# Swapping side chains on a minibinder for an anti-sigma factor antagonist

Our target is the anti-sigma factor antagonist from an Acidimicrobiia bacterium.

Target sequence: MSKHLTVDVSSEGDWYVVSVTGEVDLATAPSLRRALEDAGESSNAVLADLSGVSFMDSTGLRVLIAAHHGLEAAGGKFAVVPGDGAVARLLDITGVDDHIAVYENVSEAVGG

Starting binder: SDFDELLEVFAGLGPEQREEVLDNIDEDALDEIGRAAKGPNAPFMFTMIRRFKKLLRERRRRNQ

Predicted complex (target, then binder):
Amino acid sequence: MSKHLTVDVSSEGDWYVVSVTGEVDLATAPSLRRALEDAGESSNAVLADLSGVSFMDSTGLRVLIAAHHGLEAAGGKFAVVPGDGAVARLLDITGVDDHIAVYENVSEAVGG
Amino acid sequence: SDFDELLEVFAGLGPEQREEVLDNIDEDALDEIGRAAKGPNAPFMFTMIRRFKKLLRERRRRNQ
């Protein structure tokens, strides 16, 4: 039980959705990074659904910021569904949500 | 890097840790970091520095 991250992918509307469950820290951040890099190779519109993430630290934030830069550089877009817990509070206190698009839920991102 | 350090500090901020962090902040060091900020992370750094300064201002008001 040392792995605390599950990643699933799907398509919702125009978004390639990367749904994440568990904790994002130094040990699991590489798995999230690879998932988001793979998603960006498959689509120019990547949505990270982090509503199932119970913990995230600075290593997780760095992965999100890198994904944002990668998608922007490719002319695409990157957005996040932070949920209503740890990730949302982290994005708010750091101000990352001033720079990376945030949606309340996947339906909101799809409805535009 | 200065970006990584700022992000680490901010990611660790909670109600319990806020006062200790603010007691030890060097505002002149934040200004230096902001003046030196370059590259695609600079806008994130400016936002974090601005947020730090806002927290310092709010604390000064509480302590009056």
């Amino acid at each position: 039980m040392s792995k605390h991250l599950t990643v699933d992918v799907s398509s919702e509307g125009d978004w390639y959705v990367v749904s994440v469950t568990g904790e994002v820290d130094l040990a699991t951040a590489p798995s999230l990074r690879r998932a988001l890099e793979d998603a960006g190779e498959s689509s120019n519109a990547v949505l990270a659904d982090l509503s199932g993430v119970s913990f995230m630290d600075s290593t997780g934030l760095r992965v999100l910021i890198a994904a944002h830069h990668g998608l922007e550089a490719a002319g695409g877009k990157f957005a996040v569904v932070p949920g209503d817990g740890a990730v949302a509070r982290l994005l708010d206190i750091t101000g990352v949500d001033d720079h990376i698009a945030v949606y309340e839920n996947v339906s909101e991102a799809v409805g535009g | 890097s200065d970006f990584d350090e700022l992000l680490e500090v901010f990611a660790g901020l909670g109600p319990e840790q806020r006062e200790e962090v603010l007691d030890n902040i060097d505002e002149d060091a934040l200004d230096e970091i902001g003046r030196a900020a370059k590259g695609p992370n600079a806008p994130f750094m400016f936002t974090m520095i601005r947020r730090f300064k806002k927290l310092l201002r709010e604390r000064r008001r509480r302590n009056q």

Every structure and binding effect here is computed, not measured.

## Phe3Ser, Asp4Glu, Leu7Lys and Pro40Glu

We begin with four swaps. The binder's Phe3 rests on target Ile65, Asp4 grazes Arg62, Leu7 lies against Leu61, Arg62 and Ile65, and Pro40 meets His69.

With these swaps, the binder is predicted to bind far less tightly. No reliable pose emerges, perhaps because polar side chains now face a hydrophobic patch.

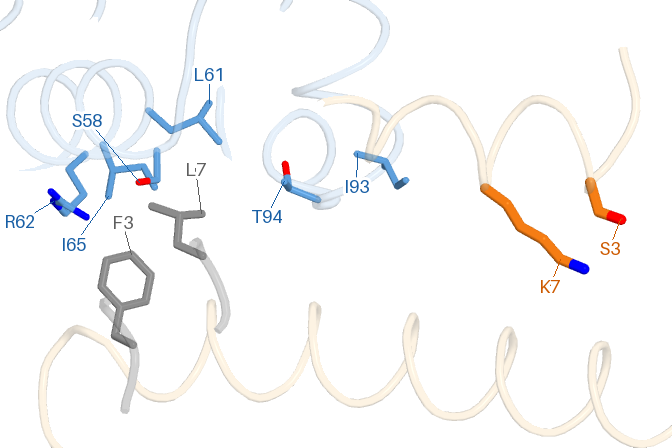
Leu7Lys and Phe3Ser on the parent's pose near target Leu61, Arg62 and Ile65, with old side chains gray, new ones orange and target residues blue. These views use one predicted model apiece and draw its polar contacts as dashes; the discussion ignores those that don't recur across predictions.

## Phe3Leu, Phe10Tyr, Leu13Met and Phe44His

The binder's Phe3 touches target Ile65, Phe10 covers Ile93 and Thr94, and Leu13 meets Ile93. Binder Phe44 nestles among target Ile65, His68, His69, Val96, His99 and Ile100.

Of the two, parent and mutant, the better predicted binder is the parent, by far. The mutant's placement is uncertain. Histidine may be too polar for that pocket, though any of these swaps could contribute.

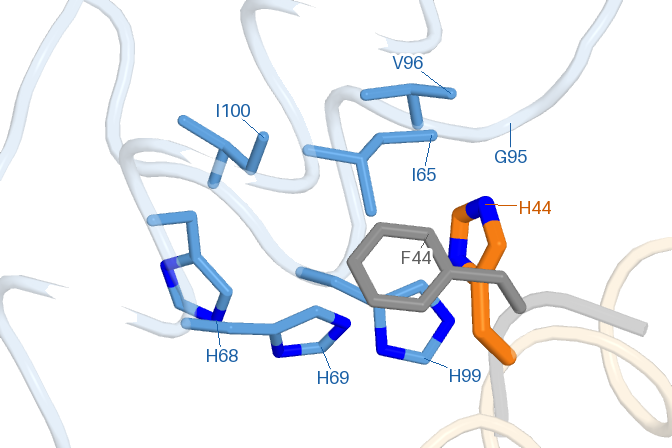
Phe44His on the parent's pose, among target Ile65, His68, Val96 and His99.

## Leu7Tyr and Ala11Ser

On the binder's first helix, Leu7 contacts target Leu61, Arg62 and Ile65, while Ala11 touches Ser58.

Should the binder carry both swaps, its predicted affinity will fall sharply. We get no trustworthy pose; tyrosine's bulk is one suspect.

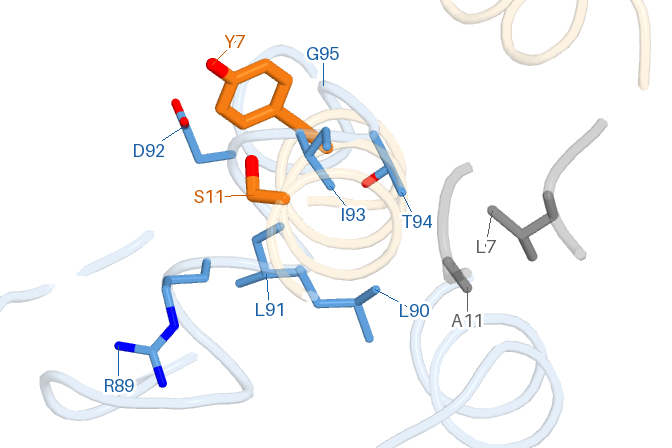
Leu7Tyr and Ala11Ser on the parent's pose, with target Arg89 through Gly95.

## Pro40Leu

Pro40 sits in a binder loop, against target His69.

With Pro40Leu, the binder is expected to bind far less tightly, and it finds no convincing pose. Proline's rigidity plausibly shapes the approach to the fourth helix.

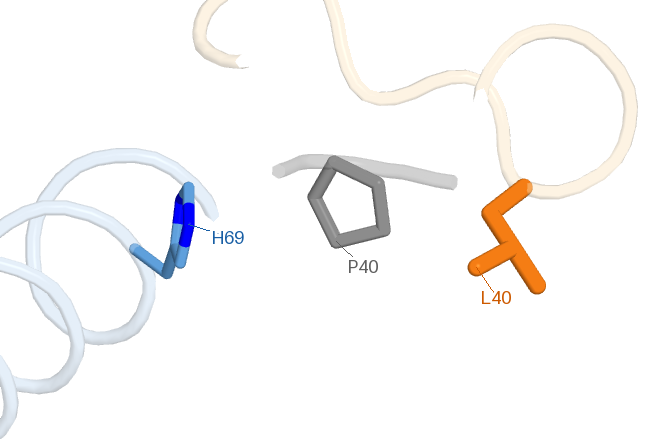
Pro40Leu on the parent's pose, beside target His69.

## Phe3Trp and Leu13Trp

Now two tryptophans enter the binder's first helix, where Phe3 touches target Ile65 and Leu13 touches Ile93.

Between parent and mutant, the prediction favors the parent. Trp3 keeps Ile65, but Trp13 has no steady partner and binder Leu7 loses Ile65. The fourth helix gains contacts with target Asp92, Ile93 and Asp98, so the larger rings may shift the binder's seating.

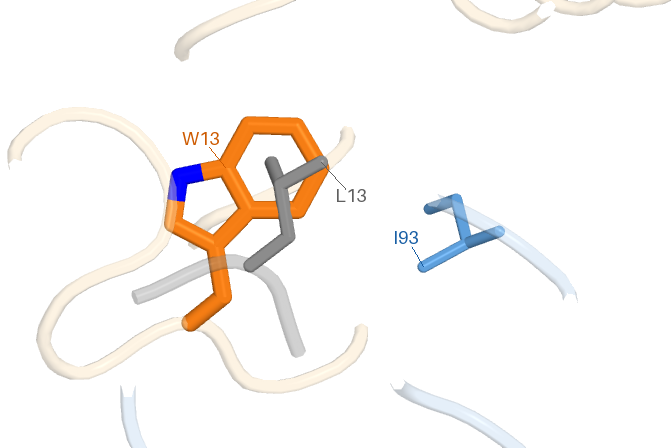
Leu13Trp near target Ile93, with the parent laid onto the mutant's pose.

## Glu8Gln

Glu8, on the binder's first helix, only brushes target Ser58.

Should the binder carry Glu8Gln, its computed affinity will hold about steady. Glutamine brushes Ser58 too, suggesting the charge matters little here. We keep the parent.

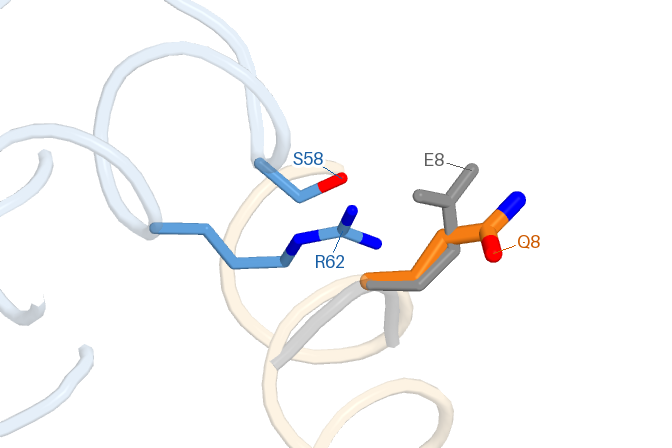
Glu8Gln beside target Ser58 and Arg62.

## Phe52Leu

Phe52, on the binder's fourth helix, has no lasting contact with the target.

With Phe52Leu, the binder is predicted to bind more tightly, and this mutant becomes the parent. Leucine also stays off the target, while binder Leu7 and Ala11 lose their packing on target Ile65 and Ser58, respectively. The contacts don't explain the gain.

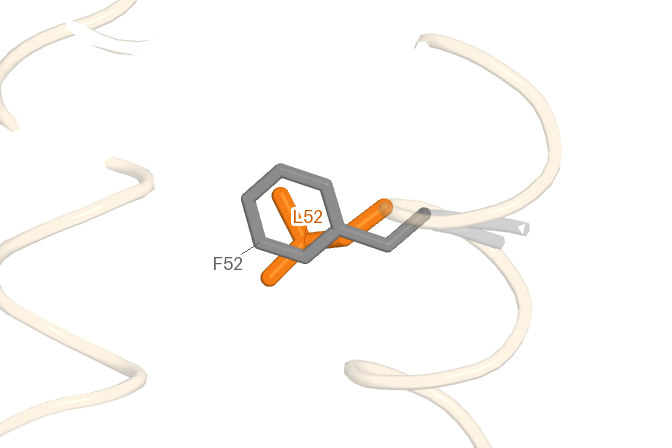
Phe52Leu, with no target residue close enough to draw.

## Glu8Lys, Gly34Ala, Ala36Thr and Arg51Lys

In this parent, Glu8 hydrogen-bonds to target Ser58, while Gly34 and Ala36, on the third helix, have no steady target partners. Binder Arg51 bonds to the backbone of target Asp92 and forms a salt bridge with Asp98.

Of the two, the better predicted binder is the mutant, so all four swaps carry forward. Lys8 releases Ser58. Lys51 keeps the backbone bond, gives up the salt bridge and lies against target Gly95. Alanine might steady the third helix, but we can't credit any one swap.

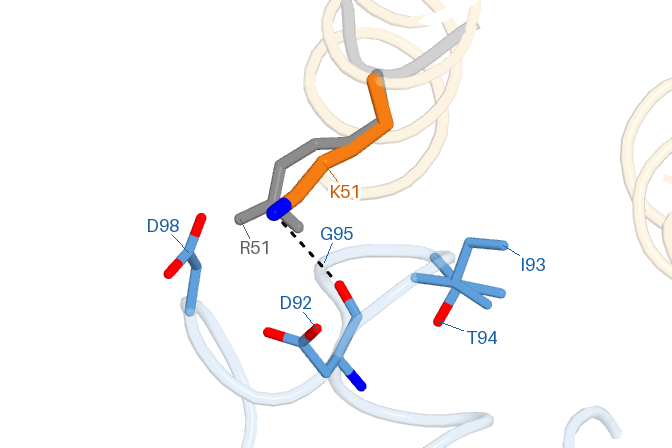
Arg51Lys near target Asp92, Gly95 and Asp98.

## Arg18Gly and Phe44Val

Arg18, on the binder's second helix, skims target Ile93; Phe44, on its fourth, fills the pocket between target Ile65 and His99.

Should the binder carry this pair, its modelled affinity will fall steeply. Gly18 makes no steady contact, and Val44 reaches only target Val96 and His99. New contacts with target Ser58 and His69 don't compensate. Valine probably underfills the pocket, and glycine may loosen its helix.

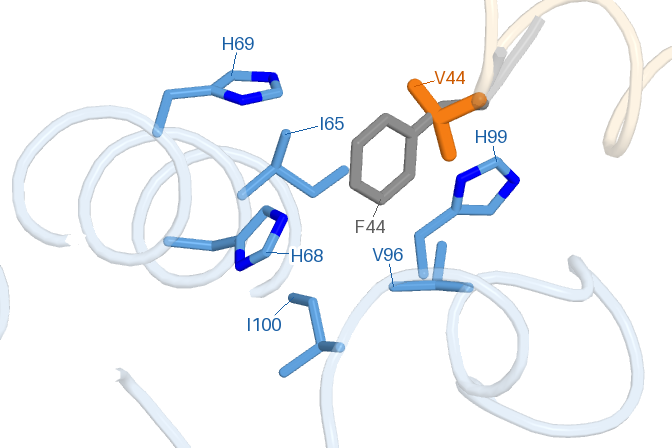
Phe44Val among target Ile65, His68, His69, Val96, His99 and Ile100.

## Phe44Tyr

Here we add just a hydroxyl to the binder's ring in that same pocket.

With Phe44Tyr, the binder is expected to bind less tightly. Tyrosine keeps most of the packing but now hydrogen-bonds to target His68 instead of resting on it. Binder Leu7 gains target Ser58, and Pro40's backbone bonds to His69. Burying the hydroxyl may cost more than these contacts repay.

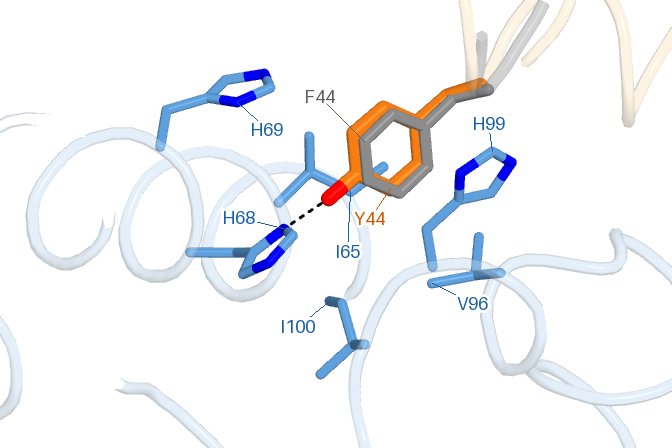
Phe44Tyr among target Ile65, His68, His69 and His99.

## Pro40Gln and Thr47Tyr

Binder Pro40 leans on target His69. Thr47, on the fourth helix, sits against target Gly95 and hydrogen-bonds to His99.

Of parent and mutant, the parent is the far better predicted binder. The mutant has no dependable pose. Losing proline may again be enough, and tyrosine could crowd threonine's site.

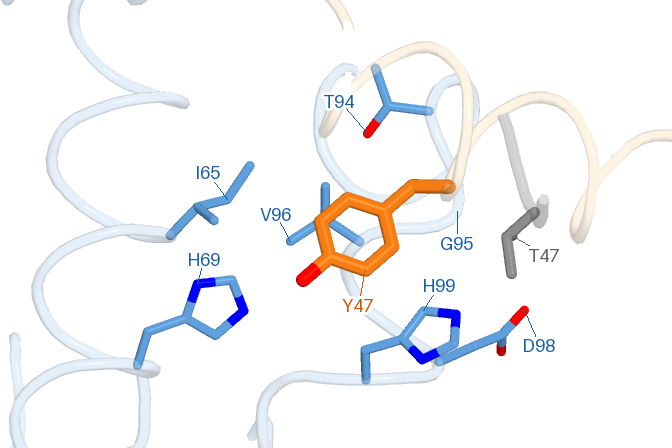
Thr47Tyr near target Gly95, Asp98 and His99.

## Asp4Met and Phe10Tyr

The parent's Asp4 now forms a salt bridge with target Arg62, and its Phe10 covers Ile93 and Thr94.

Should the binder carry these swaps, its predicted affinity will drop greatly. With the pose unresolved, we can only suspect the lost charge pair, a poorly accommodated hydroxyl, or both.

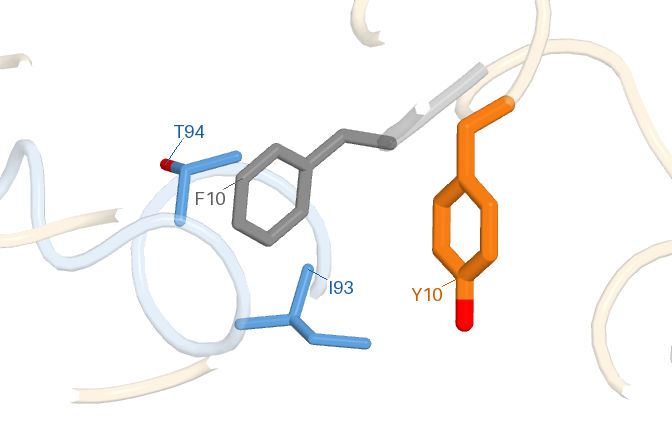
Phe10Tyr on the parent's pose, beside target Ile93 and Thr94.

## Met48Gln

Met48, on the binder's fourth helix, presses against target Thr94.

With Met48Gln, the binder is computed to bind far less tightly, with no clear placement. Glutamine is similar in size but polar, so this position probably needs hydrophobic character.

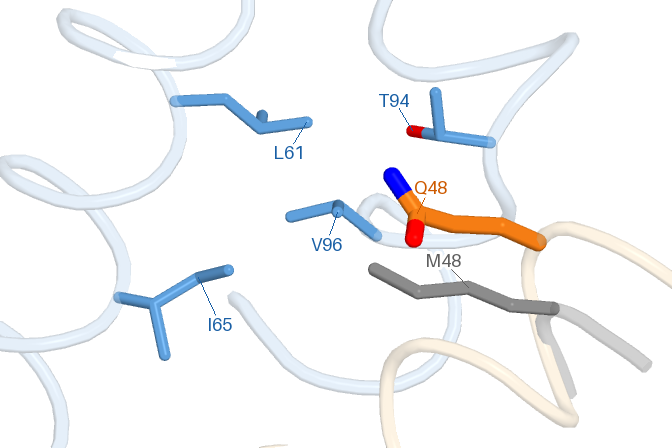
Met48Gln near target Leu61, Ile65, Thr94 and Val96.

## Leu7Phe, Arg18Lys, Phe44Ala and Lys51Phe

The binder's Leu7 touches target Leu61, Arg18 grazes Ile93, Phe44 occupies its pocket, and Lys51 engages Asp92 and Gly95.

Between the two designs, the prediction strongly favors the parent. The mutant can't be placed reliably. Emptying the pocket is a likely cause, though it isn't isolated here.

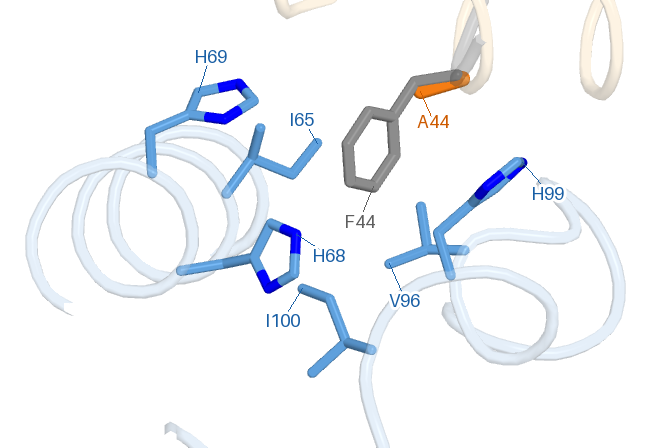
Phe44Ala on the parent's pose, among target Ile65, His68, Val96 and His99.

## Leu7Glu, Pro40Thr, Phe44Tyr and Thr47Glu

These swaps alter binder Leu7 on target Leu61, Pro40 on His69, Phe44 in the pocket, and Thr47 on Gly95 and His99.

Should the binder carry all four, its expected affinity will plunge. No credible pose appears. Beyond the proline and ring changes, the glutamates may sit badly near the target's hydrophobic Leu61 and acidic Asp98.

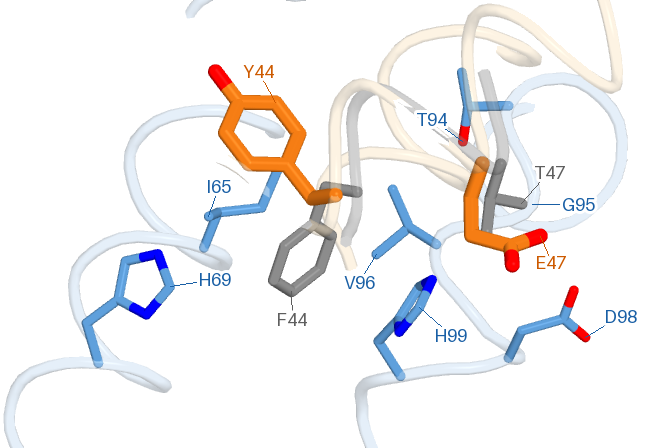
Phe44Tyr and Thr47Glu on the parent's pose, near target Val96, Asp98 and His99.

## Leu7Phe and Leu13Phe

Two binder leucines become aromatic: Leu7, against target Leu61, and Leu13, against Ile93.

With these swaps, the binder is predicted to bind much less tightly. Yet Phe7 reaches target Asp57, Ser58, Leu61 and Leu90, Phe13 keeps Ile93, and binder Phe3 adds Leu61 and Arg62. Binder Asn41, however, loses its hydrogen bond to target His69. Extra bulk on one helix may unseat the other.

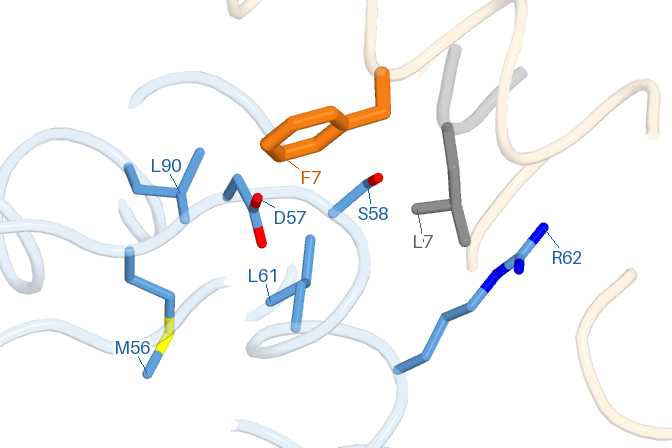
Leu7Phe near target Asp57, Ser58, Leu61 and Leu90.

## Val9Ile and Ala11Asp

On the binder's first helix, Val9 has no steady target contact, and Ala11 only grazes target Ser58.

Of the two, the better predicted binder is the mutant, and we keep both swaps. Asp11 settles against Ser58, hydrogen-bonding to its side chain and backbone, while binder Lys51 gains target Ile93. Those bonds plausibly outweigh repulsion from nearby target Asp57, although Ile9 may also contribute.

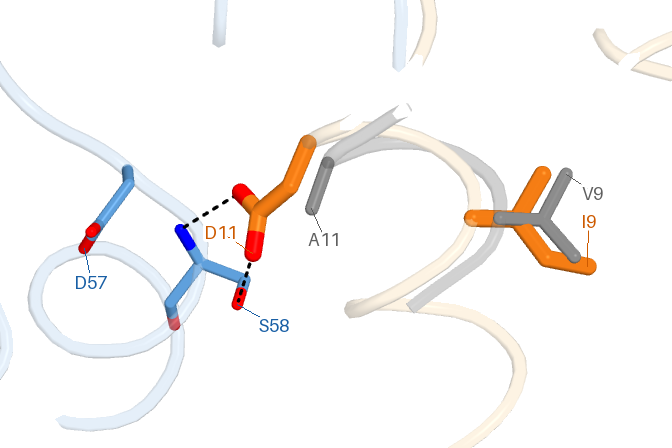
Ala11Asp and Val9Ile, with target Asp57 and Ser58.

## What this target wants

That mutant is our best design, predicted to bind far more tightly than the start. It carries Glu8Lys, Val9Ile, Ala11Asp, Gly34Ala, Ala36Thr, Arg51Lys and Phe52Leu.

Final binder: SDFDELLKIFDGLGPEQREEVLDNIDEDALDEIARTAKGPNAPFMFTMIRKLKKLLRERRRRNQ

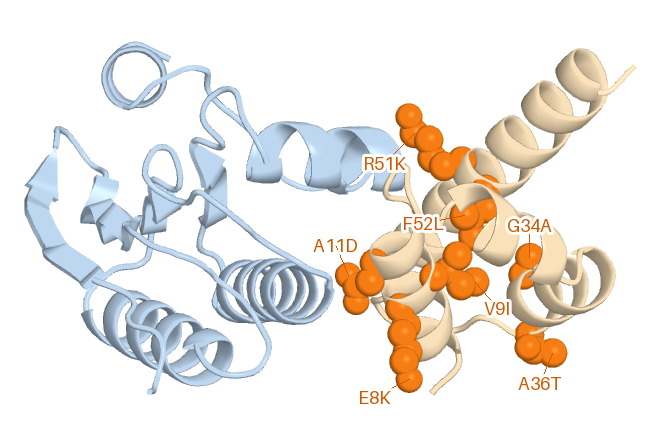
The final complex, target pale blue and binder pale orange, with side chains that differ from the start as orange spheres.

On the binder's first helix, the predictions favor a hydrophobic face: Phe3 and Leu7 against target Ile65 and Leu61, and Phe10 and Leu13 against Ile93. Alongside, binder Asp4 pairs with target Arg62, and Asp11 accepts hydrogen bonds from Ser58.

Around the fourth helix, they favor keeping rigid Pro40 and hydrogen-bonding Asn41 at target His69, Phe44 in the pocket, compact Thr47 at Gly95 and His99, and hydrophobic Met48 on Thr94. Binder Pro43's backbone also bonds to target His99, while the binder's basic Arg50 and Lys51 reach target Asp98 and the Asp92 backbone.

The predictions disfavor replacing the loop proline, making the packing positions polar, shrinking the pocket residue, or enlarging the first helix's leucines into aromatics, though much of that evidence comes from combined swaps. They favor preserving this core and varying the positions around it.